# Reshaping a nanobody against thioredoxin, substitution by substitution

The surface covered by this nanobody lay around the active site of a thioredoxin from Mycoplasmatota. It consisted mostly of loops, along with the start of a helix and a little strand. A tryptophan, a cysteine, a leucine and several prolines gave it a nonpolar middle, bordered by charged and polar side chains.

Target sequence: MLREITEKEYKEQYASTQKGTYLLVFHALWCPPCRNFKHSLEELAEKDGVDIFRIDVDENRQLPGEFGVKNLPTWFIMKDGEVVEKVVGYHPYSELKEFVSKHL

Starting nanobody: QLQLVESGGGLVQAGGSLRLSCTASGSSYSGGWFRQGPGKEREFVASIEYSTGSTYYVDSVKGRFTISRDNAKNTLYLQMNSLKSEDTAVYYCAAFTKVGNALSRHWGKGTRVTVSS

In silico complex, binder last:
């Protein structure tokens, strides 16, 4: 499932309790590669059942810095609350699935 | 390093208009305007993608503000009409450069806009 969440929601509801492999994705309204990436993320969530959390960096000012996010999109493969991989940039679905499958 | 210089800020009465300009020292993929009001965080205002001309606005300025670009002059504009006191802020030009499949954001120095009631 793909969810748009706040950094407060992430920290309070998901960071310590979300089990398994999930994605944490940083994006912005002004970012066309981020909009293209959303299509890949929707496909991954629907076809492969991967949980995905998206966080808007202009509405959430602290978490991007804590994760070292500089360029957009930047996304993280998370497992049991820990960062497994940091990836910078948009990817089509086939490449996205390949990255994520290594950690399932 | 890409440099951005804003101009056109000033004092204006509510209901008035201003046009902001931003000249860039180099090319970029897209550009935008952000603002930081008194006691507030910097917020997105508008952006334009240079290859398509596509524009994006925060809801509070839709219909009042227009972003545009003069590609020949490497200059980004923000036409601000029907100004309100809540539009008072330092306005920052931003340039977005392509880094692989991502964008990097570069800031200008800012120009102050004060809207009096």
């Amino acid at each position: 499932m793909l969810r748009e969440i706040t950094e407060k929601e992430y920290k309070e509801q998901y960071a310590s309790t979300q089990k398994g492999t999930y994605l944490l994705v940083f994006h912005a309204l002004w970012c066309p590669p981020c909009r293209n990436f959303k299509h890949s993320l929707e496909e991954l969530a629907e076809k492969d059942g991967v949980d995905i959390f998206r966080i808007d960096v202009d509405e959430n000012r602290q978490l991007p810095g804590e994760f070292g996010v500089k360029n957009l999109p930047t996304w993280f493969i998370m497992k049991d609350g820990e960062v497994v991989e940091k990836v910078v940039g948009y990817h089509p679905y086939s490449e996205l699935k390949e990255f994520v499958s290594k950690h399932l | 390093q890409l440099q951005l210089v804003e101009s056109g800020g000033g004092l204006v009465q509510a209901g008035g208009s201003l046009r902001l300009s931003c000249t860039a020292s180099g090319s970029s993929y897209s550009g935008g305007w952000f603002r930081q009001g008194p006691g507030k965080e910097r917020e997105f205002v508008a952006s334009i993608e240079y290859s398509t001309g596509s524009t994006y606005y925060v809801d509070s300025v839709k219909g009042r503000f227009t972003i545009s670009r003069d590609n020949a002059k490497n200059t980004l504009y923000l036409q601000m009409n029907s100004l309100k006191s809540e539009d008072t802020a330092v306005y920052y030009c931003a340039a977005f450069t392509k880094v692989g499949n991502a964008l990097s954001r570069h800031w200008g120095k800012g120009t102050r806009v004060t809207v009096s009631s």

All structures and outcomes described here came from computation, and none was measured in an experiment. Residues are numbered sequentially along each chain, without an antibody numbering scheme.

In the starting model, binder residues Phe34, Phe44, Ser47, Phe96, Leu103 and Arg105 gathered around the target's Trp30. The binder's third variable loop, CDR3, also formed backbone hydrogen bonds with target Leu72 and Tyr90. Each mutant was built from and compared with the working design, meaning the top-ranked sequence up to that point.

## Leu103 to Val

Changing binder Leu103 to Val gave a mutant that ranked better than the starting design. Leucine had rested against target Trp30 and Pro33 while its backbone hydrogen-bonded to that of Leu72. Valine preserved all of this and also packed against Cys31 and Leu72, so the shorter, branched side chain probably sat more snugly there. Val103 was carried forward.

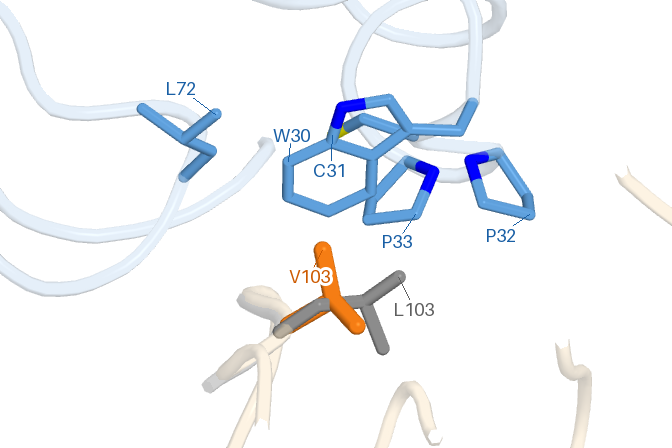
Binder Leu103 to Val, with the old side chain in gray, the new one in orange, and target Trp30, Cys31, Pro33 and Leu72 in blue. Only one of the repeated predictions is pictured each time, with dashes for its possible hydrogen bonds; the text counts only contacts that most of the models share.

## Glu49 to Val and Val103 to Trp

With binder Glu49 changed to Val and Val103 to Trp, the mutant ranked far worse. Glu49 had touched target Pro32 and formed a salt bridge with Arg35, which valine cannot do. Tryptophan may also have been too large for the space beside target Cys31 and Pro33. The mutant could not be placed reliably on the target, however, so neither idea could be checked, and both substitutions were dropped.

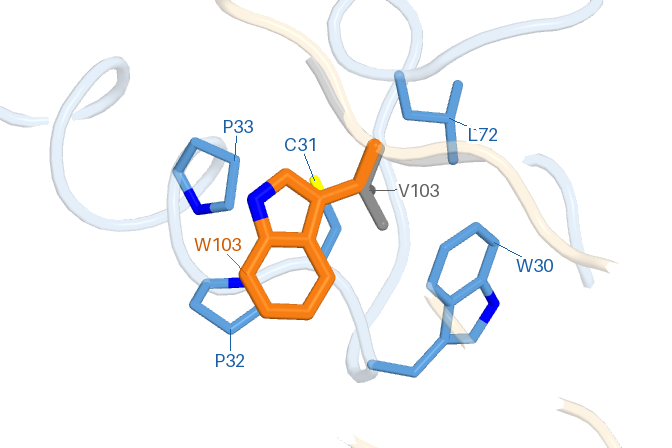
Binder Val103 to Trp, with target Trp30, Cys31, Pro33 and Leu72.

## Ala102 to Ser and Ser104 to Glu

The binder substitutions Ala102 to Ser and Ser104 to Glu together ranked better. Alanine had only grazed the target, whereas the new serine hydrogen-bonded to target Asn71. Position 104 gave up its own hydrogen bond to Asn71, with the glutamate lying against that residue instead.

Elsewhere, binder Glu41 lost its salt bridge to target Arg61, and binder Val103 eased away from Cys31 and Leu72. The new arrangement around Asn71 may have outweighed those losses, though neither substitution could be credited alone. Both entered the working design.

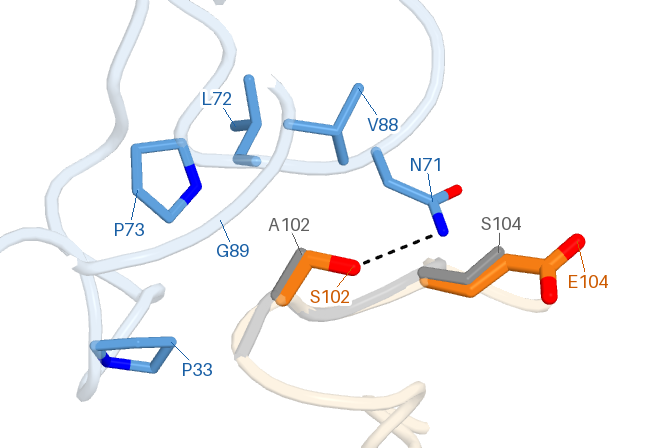
Binder Ala102 to Ser and Ser104 to Glu, with target Asn71, Leu72, Pro73 and Val88.

## Tyr56 to Gln and Ser102 to Tyr

A mutant combining Tyr56 to Gln and Ser102 to Tyr in the binder ranked far worse and was discarded. Tyr56 had lain along target Arg35 and hydrogen-bonded to it, while glutamine touched Leu29 instead. At position 102, tyrosine exchanged the hydrogen bond to target Asn71 for contact with Asn71 and Val88. Each site thus lost a polar interaction, and either could have been responsible.

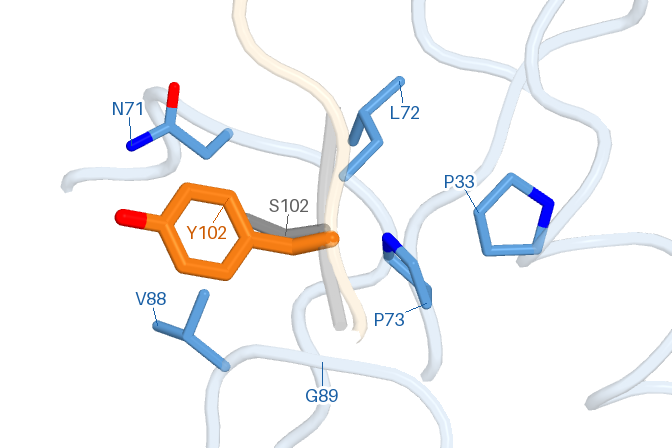
Binder Ser102 to Tyr, with target Asn71, Pro73, Val88 and Gly89.

## Phe96 to Leu

When binder Phe96 became Leu, the design ranked far better. Phenylalanine had contacted target Trp30, and leucine reached Cys31 as well. The effect spread to other binder residues: Ser30 and Ala94 now met target Trp30, and Phe34 met Asp58. In exchange, binder Phe44 lost contact with Leu29, Val103 with Trp30, and Tyr56 lost its hydrogen bond to Arg35.

A plausible reading is that the rigid phenyl ring had propped the surfaces apart, and that a smaller hydrophobic side chain let the target's tryptophan settle deeper. Leu96 joined the working design.

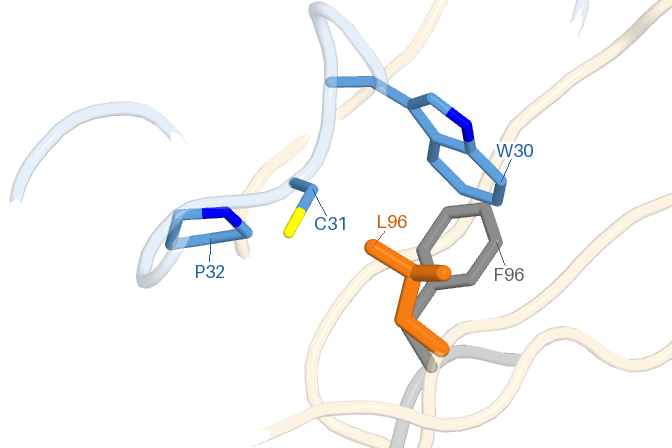
Binder Phe96 to Leu, with target Trp30, Cys31 and Pro32.

## Glu49 to Asp and Leu96 to Phe

Pairing binder Glu49 to Asp with Leu96 to Phe ranked far worse, so neither was kept. The shorter aspartate held the salt bridge to target Arg35 but no longer reached Pro32. With phenylalanine back, the contact with target Cys31 disappeared and the rearrangement around Trp30 was undone. Given the earlier result at position 96, the reversion probably explained much of the drop, leaving the cost of aspartate unknown.

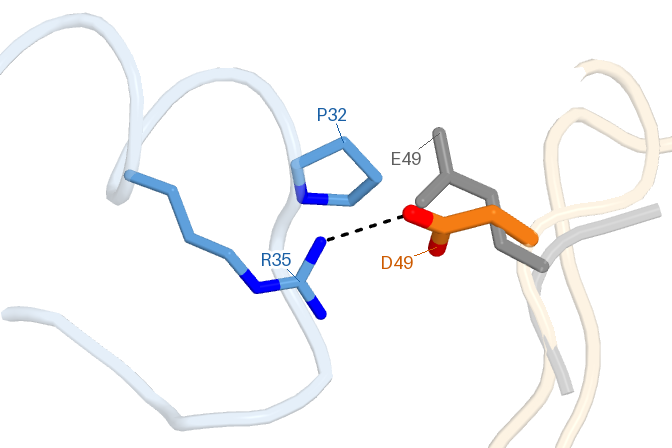
Binder Glu49 to Asp, with target Pro32 and Arg35.

## Ser102 to Thr

The substitution of binder Ser102 to Thr ranked worse. Threonine retained the hydrogen bond to target Asn71 and added packing against Asn71 and Val88, but binder Ser30 lost touch with target Trp30. The extra methyl group may have nudged the binder out of position, a reminder that added local contact need not improve the whole fit. Serine stayed.

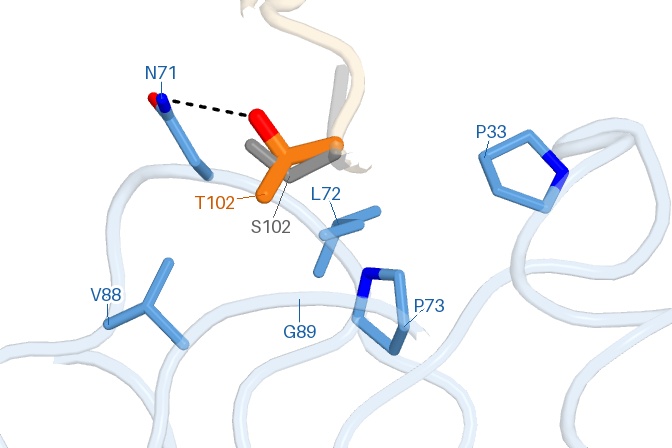
Binder Ser102 to Thr, with target Asn71, Pro73, Val88 and Gly89.

## Asn101 to Met

Switching binder Asn101 to Met left the ranking about the same. Both residues lay against target Gly89 and Tyr90 and made a backbone-to-backbone hydrogen bond with Tyr90. Methionine lacked asparagine's side-chain hydrogen bond to the Tyr90 backbone, suggesting that this bond mattered little or that nonpolar contact made up for it. The working design retained Asn101.

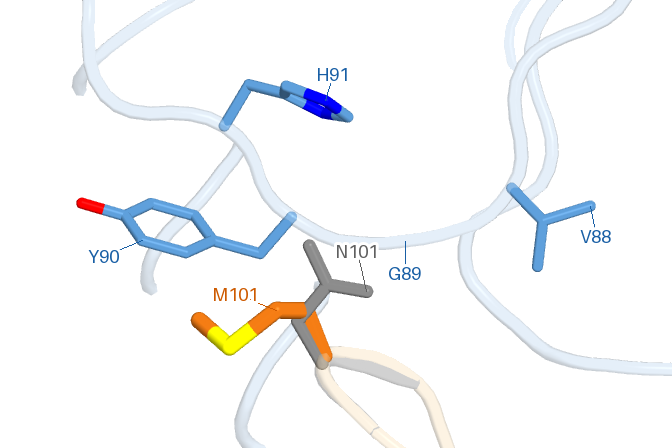
Binder Asn101 to Met, with target Val88, Gly89, Tyr90 and His91.

## Ser47 to Asp

The mutant carrying binder Ser47 to Asp ranked far worse and was set aside. Aspartate touched target Trp30 as serine had, but binder Ser30 and Phe44 both came away from that tryptophan, and binder Phe34 parted from target Asp58. A carboxylate is costly to shield from water, and placing one beside the nonpolar ring probably disturbed the surrounding cluster.

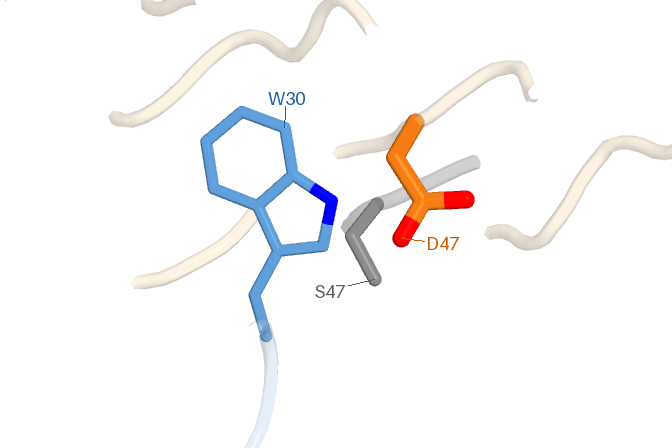
Binder Ser47 to Asp, with target Trp30.

## Glu104 to Arg

Reversing a binder charge with Glu104 to Arg made little difference to the ranking. In the working design, Glu104 by now formed a salt bridge with target Lys70, whereas arginine simply lay against Lys70 and Asn71. Binder Ser30 gained a hydrogen bond to target Trp30, while binder Glu49 and Tyr56 lost their packing against Pro32 and Arg35, respectively. These changes may have offset one another, and the Lys70 salt bridge appeared dispensable. Glu104 remained.

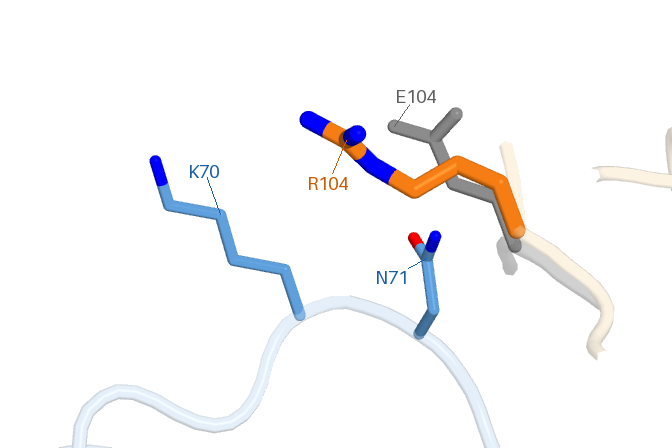
Binder Glu104 to Arg, with target Lys70 and Asn71.

## Ala95 to Pro

Binder Ala95 to Pro ranked far worse and was not adopted. Alanine had only brushed target Trp30, and proline made no consistent contact. Binder Ser30 lost that tryptophan, while binder Arg105 gained it and Phe44 reached target Leu29. These shifts did not readily explain so large a drop. Proline restricts the backbone and lacks an amide hydrogen, so it may have distorted the strand leading into CDR3.

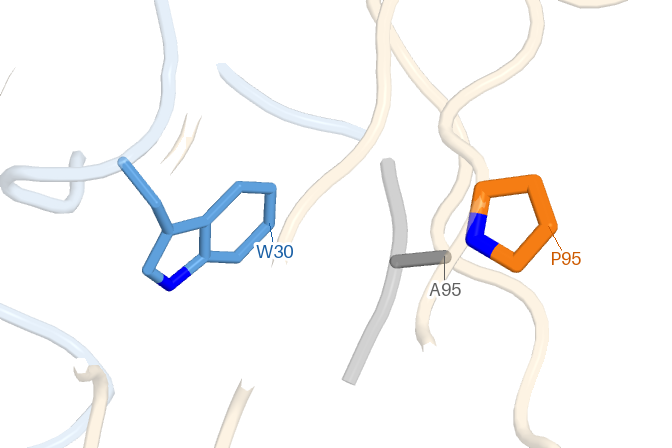
Binder Ala95 to Pro, with target Trp30.

## Leu96 to Phe and Val103 to Leu

Restoring two of the binder's original residues, through Leu96 to Phe and Val103 to Leu, ranked far worse. Both positions lost target Cys31, and position 103 traded its packing against Leu72 for Trp30 while holding its backbone hydrogen bond. Binder Ser30 and Ala94 also separated from target Trp30, as did Phe34 from Asp58. The larger pair seemed to obstruct the closer fit, and the working design was left as it was.

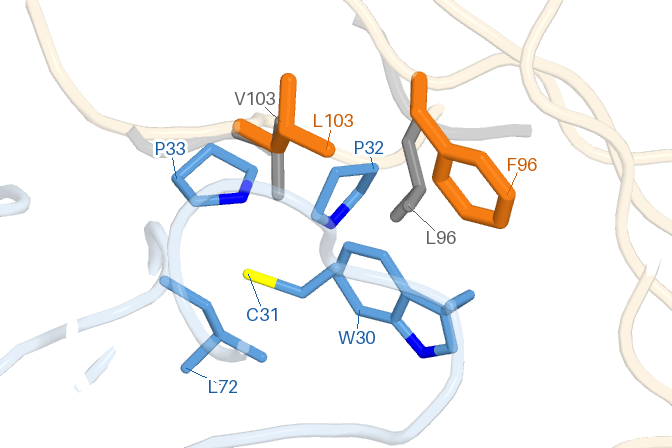
Binder Leu96 to Phe and Val103 to Leu, with target Trp30, Cys31, Pro33 and Leu72.

## Arg105 to His

After binder Arg105 was changed to His, the design ranked far worse. Arginine had stretched across target Val57 and Leu72 and formed a salt bridge with Asp58. Histidine, shorter and mostly uncharged at neutral pH, kept only the Leu72 contact. This site appeared to need arginine's reach, its charge or both, and Arg105 was retained.

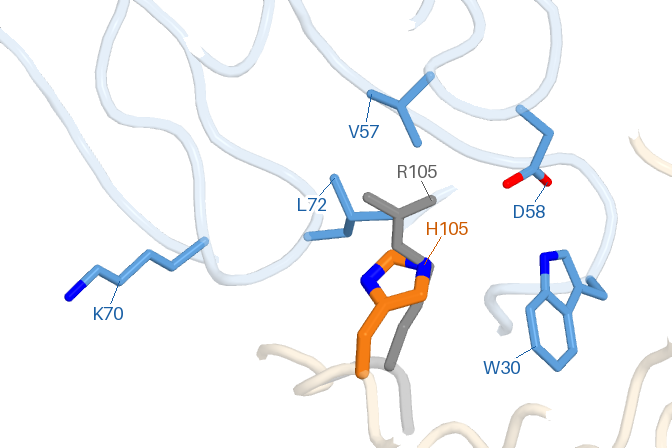
Binder Arg105 to His, with target Trp30, Val57, Asp58 and Leu72.

## Ala94 to Phe

Enlarging binder Ala94 to Phe produced a mutant that ranked far worse. Either side chain contacted target Trp30, but with phenylalanine, binder Ser30 lost that residue and Ser102 lost its hydrogen bond to target Asn71. A regained hydrogen bond from binder Tyr56 to Arg35 and a contact from binder Arg105 to Trp30 did not compensate. The ring probably crowded the tryptophan's space, and alanine stayed.

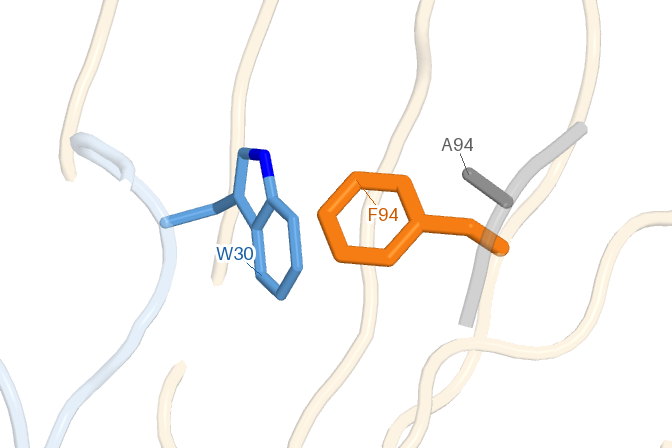
Binder Ala94 to Phe, with target Trp30.

## Tyr56 to Glu

The binder's Tyr56 to Glu mutant ranked about level with the working design. Tyrosine had leaned on target Arg35, while glutamate hardly reached it and formed no salt bridge despite its opposite charge. The aromatic contact therefore seemed to contribute little at this stage. Tyr56 was left in place.

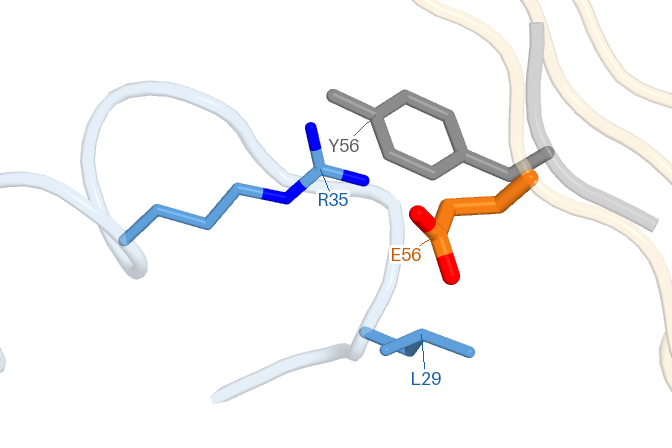
Binder Tyr56 to Glu, with target Leu29 and Arg35.

## Glu49 to Met and Ala95 to Gln

Made together, binder Glu49 to Met and Ala95 to Gln ranked worse. Methionine touched target Trp30, Pro32 and Arg35 but gave up the salt bridge to Arg35. Glutamine, like alanine, only skimmed Trp30. Binder Ser30 gained a hydrogen bond to that tryptophan's backbone, while Phe44 lost target Trp30 and Tyr56 lost Arg35. The missing charge pair or the added bulk at position 95 could have been the cause, and neither substitution was kept.

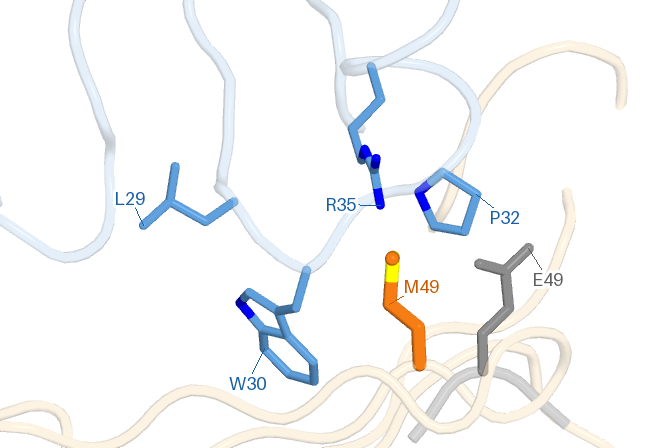
Binder Glu49 to Met, with target Leu29, Trp30, Pro32 and Arg35.

## Val103 to Leu

On its own, binder Val103 to Leu ranked far worse. Leucine maintained the contacts with target Cys31 and Pro33 and the backbone hydrogen bond to Leu72, but no longer packed against Leu72. Binder Arg105 meanwhile picked up target Trp30. Valine had now outranked leucine with either Phe or Leu at position 96, supporting the idea that this spot suits a compact side chain. Val103 was kept.

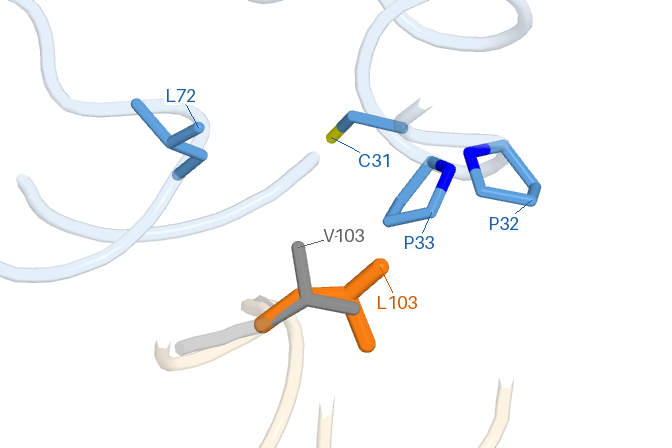
Binder Val103 to Leu, with target Cys31, Pro32, Pro33 and Leu72.

## Ser30 to Trp

Changing binder Ser30 to Trp ranked far worse, and serine was retained. The new side chain touched the target's own Trp30, as serine had, and extended to target Pro32. Binder Glu49 lost both Pro32 and its salt bridge to Arg35, and binder Tyr56 lost Arg35 too. The large ring apparently won its contact by displacing its neighbors.

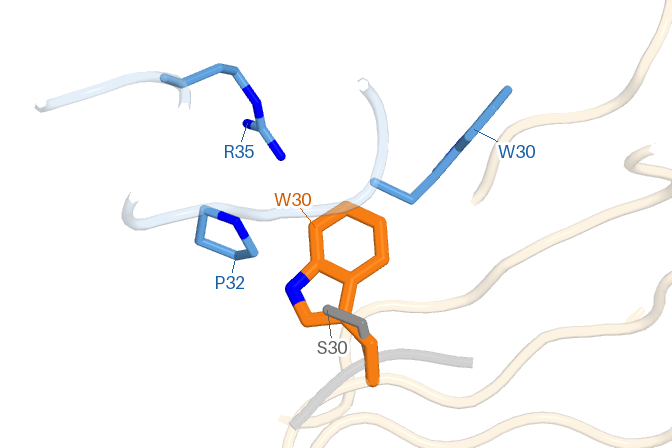
Binder Ser30 to Trp, with target Trp30, Pro32 and Arg35.

## The final design

The best design overall carried Phe96 to Leu, Ala102 to Ser, Leu103 to Val and Ser104 to Glu. It ranked far better than the starting nanobody, and its interface was predicted with confidence, although whether it really binds is unknown.

Final sequence: QLQLVESGGGLVQAGGSLRLSCTASGSSYSGGWFRQGPGKEREFVASIEYSTGSTYYVDSVKGRFTISRDNAKNTLYLQMNSLKSEDTAVYYCAALTKVGNSVERHWGKGTRVTVSS

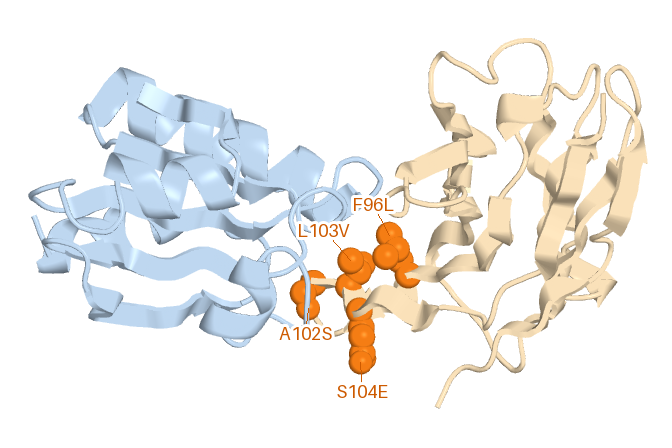
The final complex, with the target in pale blue, the binder in pale orange, and side chains that differ from the start as orange spheres.

## What this target wants from a binder

The predictions favored a close-fitting, uncharged pocket for target Trp30, built from binder Phe34, Phe44 and Leu96 and the small residues Ser30, Ser47 and Ala94. Next to it, they favored a compact valine at binder position 103, against target Cys31, Pro33 and Leu72. At both 96 and 103, a modestly smaller hydrophobic side chain ranked above the original.

Around this core, the preferred models paired the backbones of binder residues 101 and 103 with those of target Tyr90 and Leu72. They favored the long, positive Arg105 facing target Asp58 and the small, polar Ser102 facing Asn71. Binder Glu49 complemented target Arg35, though its contribution was never isolated. Binder positions 56, 101 and 104 each accepted a quite different side chain with little effect.

The changes to avoid, according to the predictions, were added bulk at binder positions 30, 94, 96, 102 and 103, a negative charge at 47, proline at 95, and a shorter, neutral residue at 105. The designs that ranked best made their local contacts while leaving room for the target's tryptophan.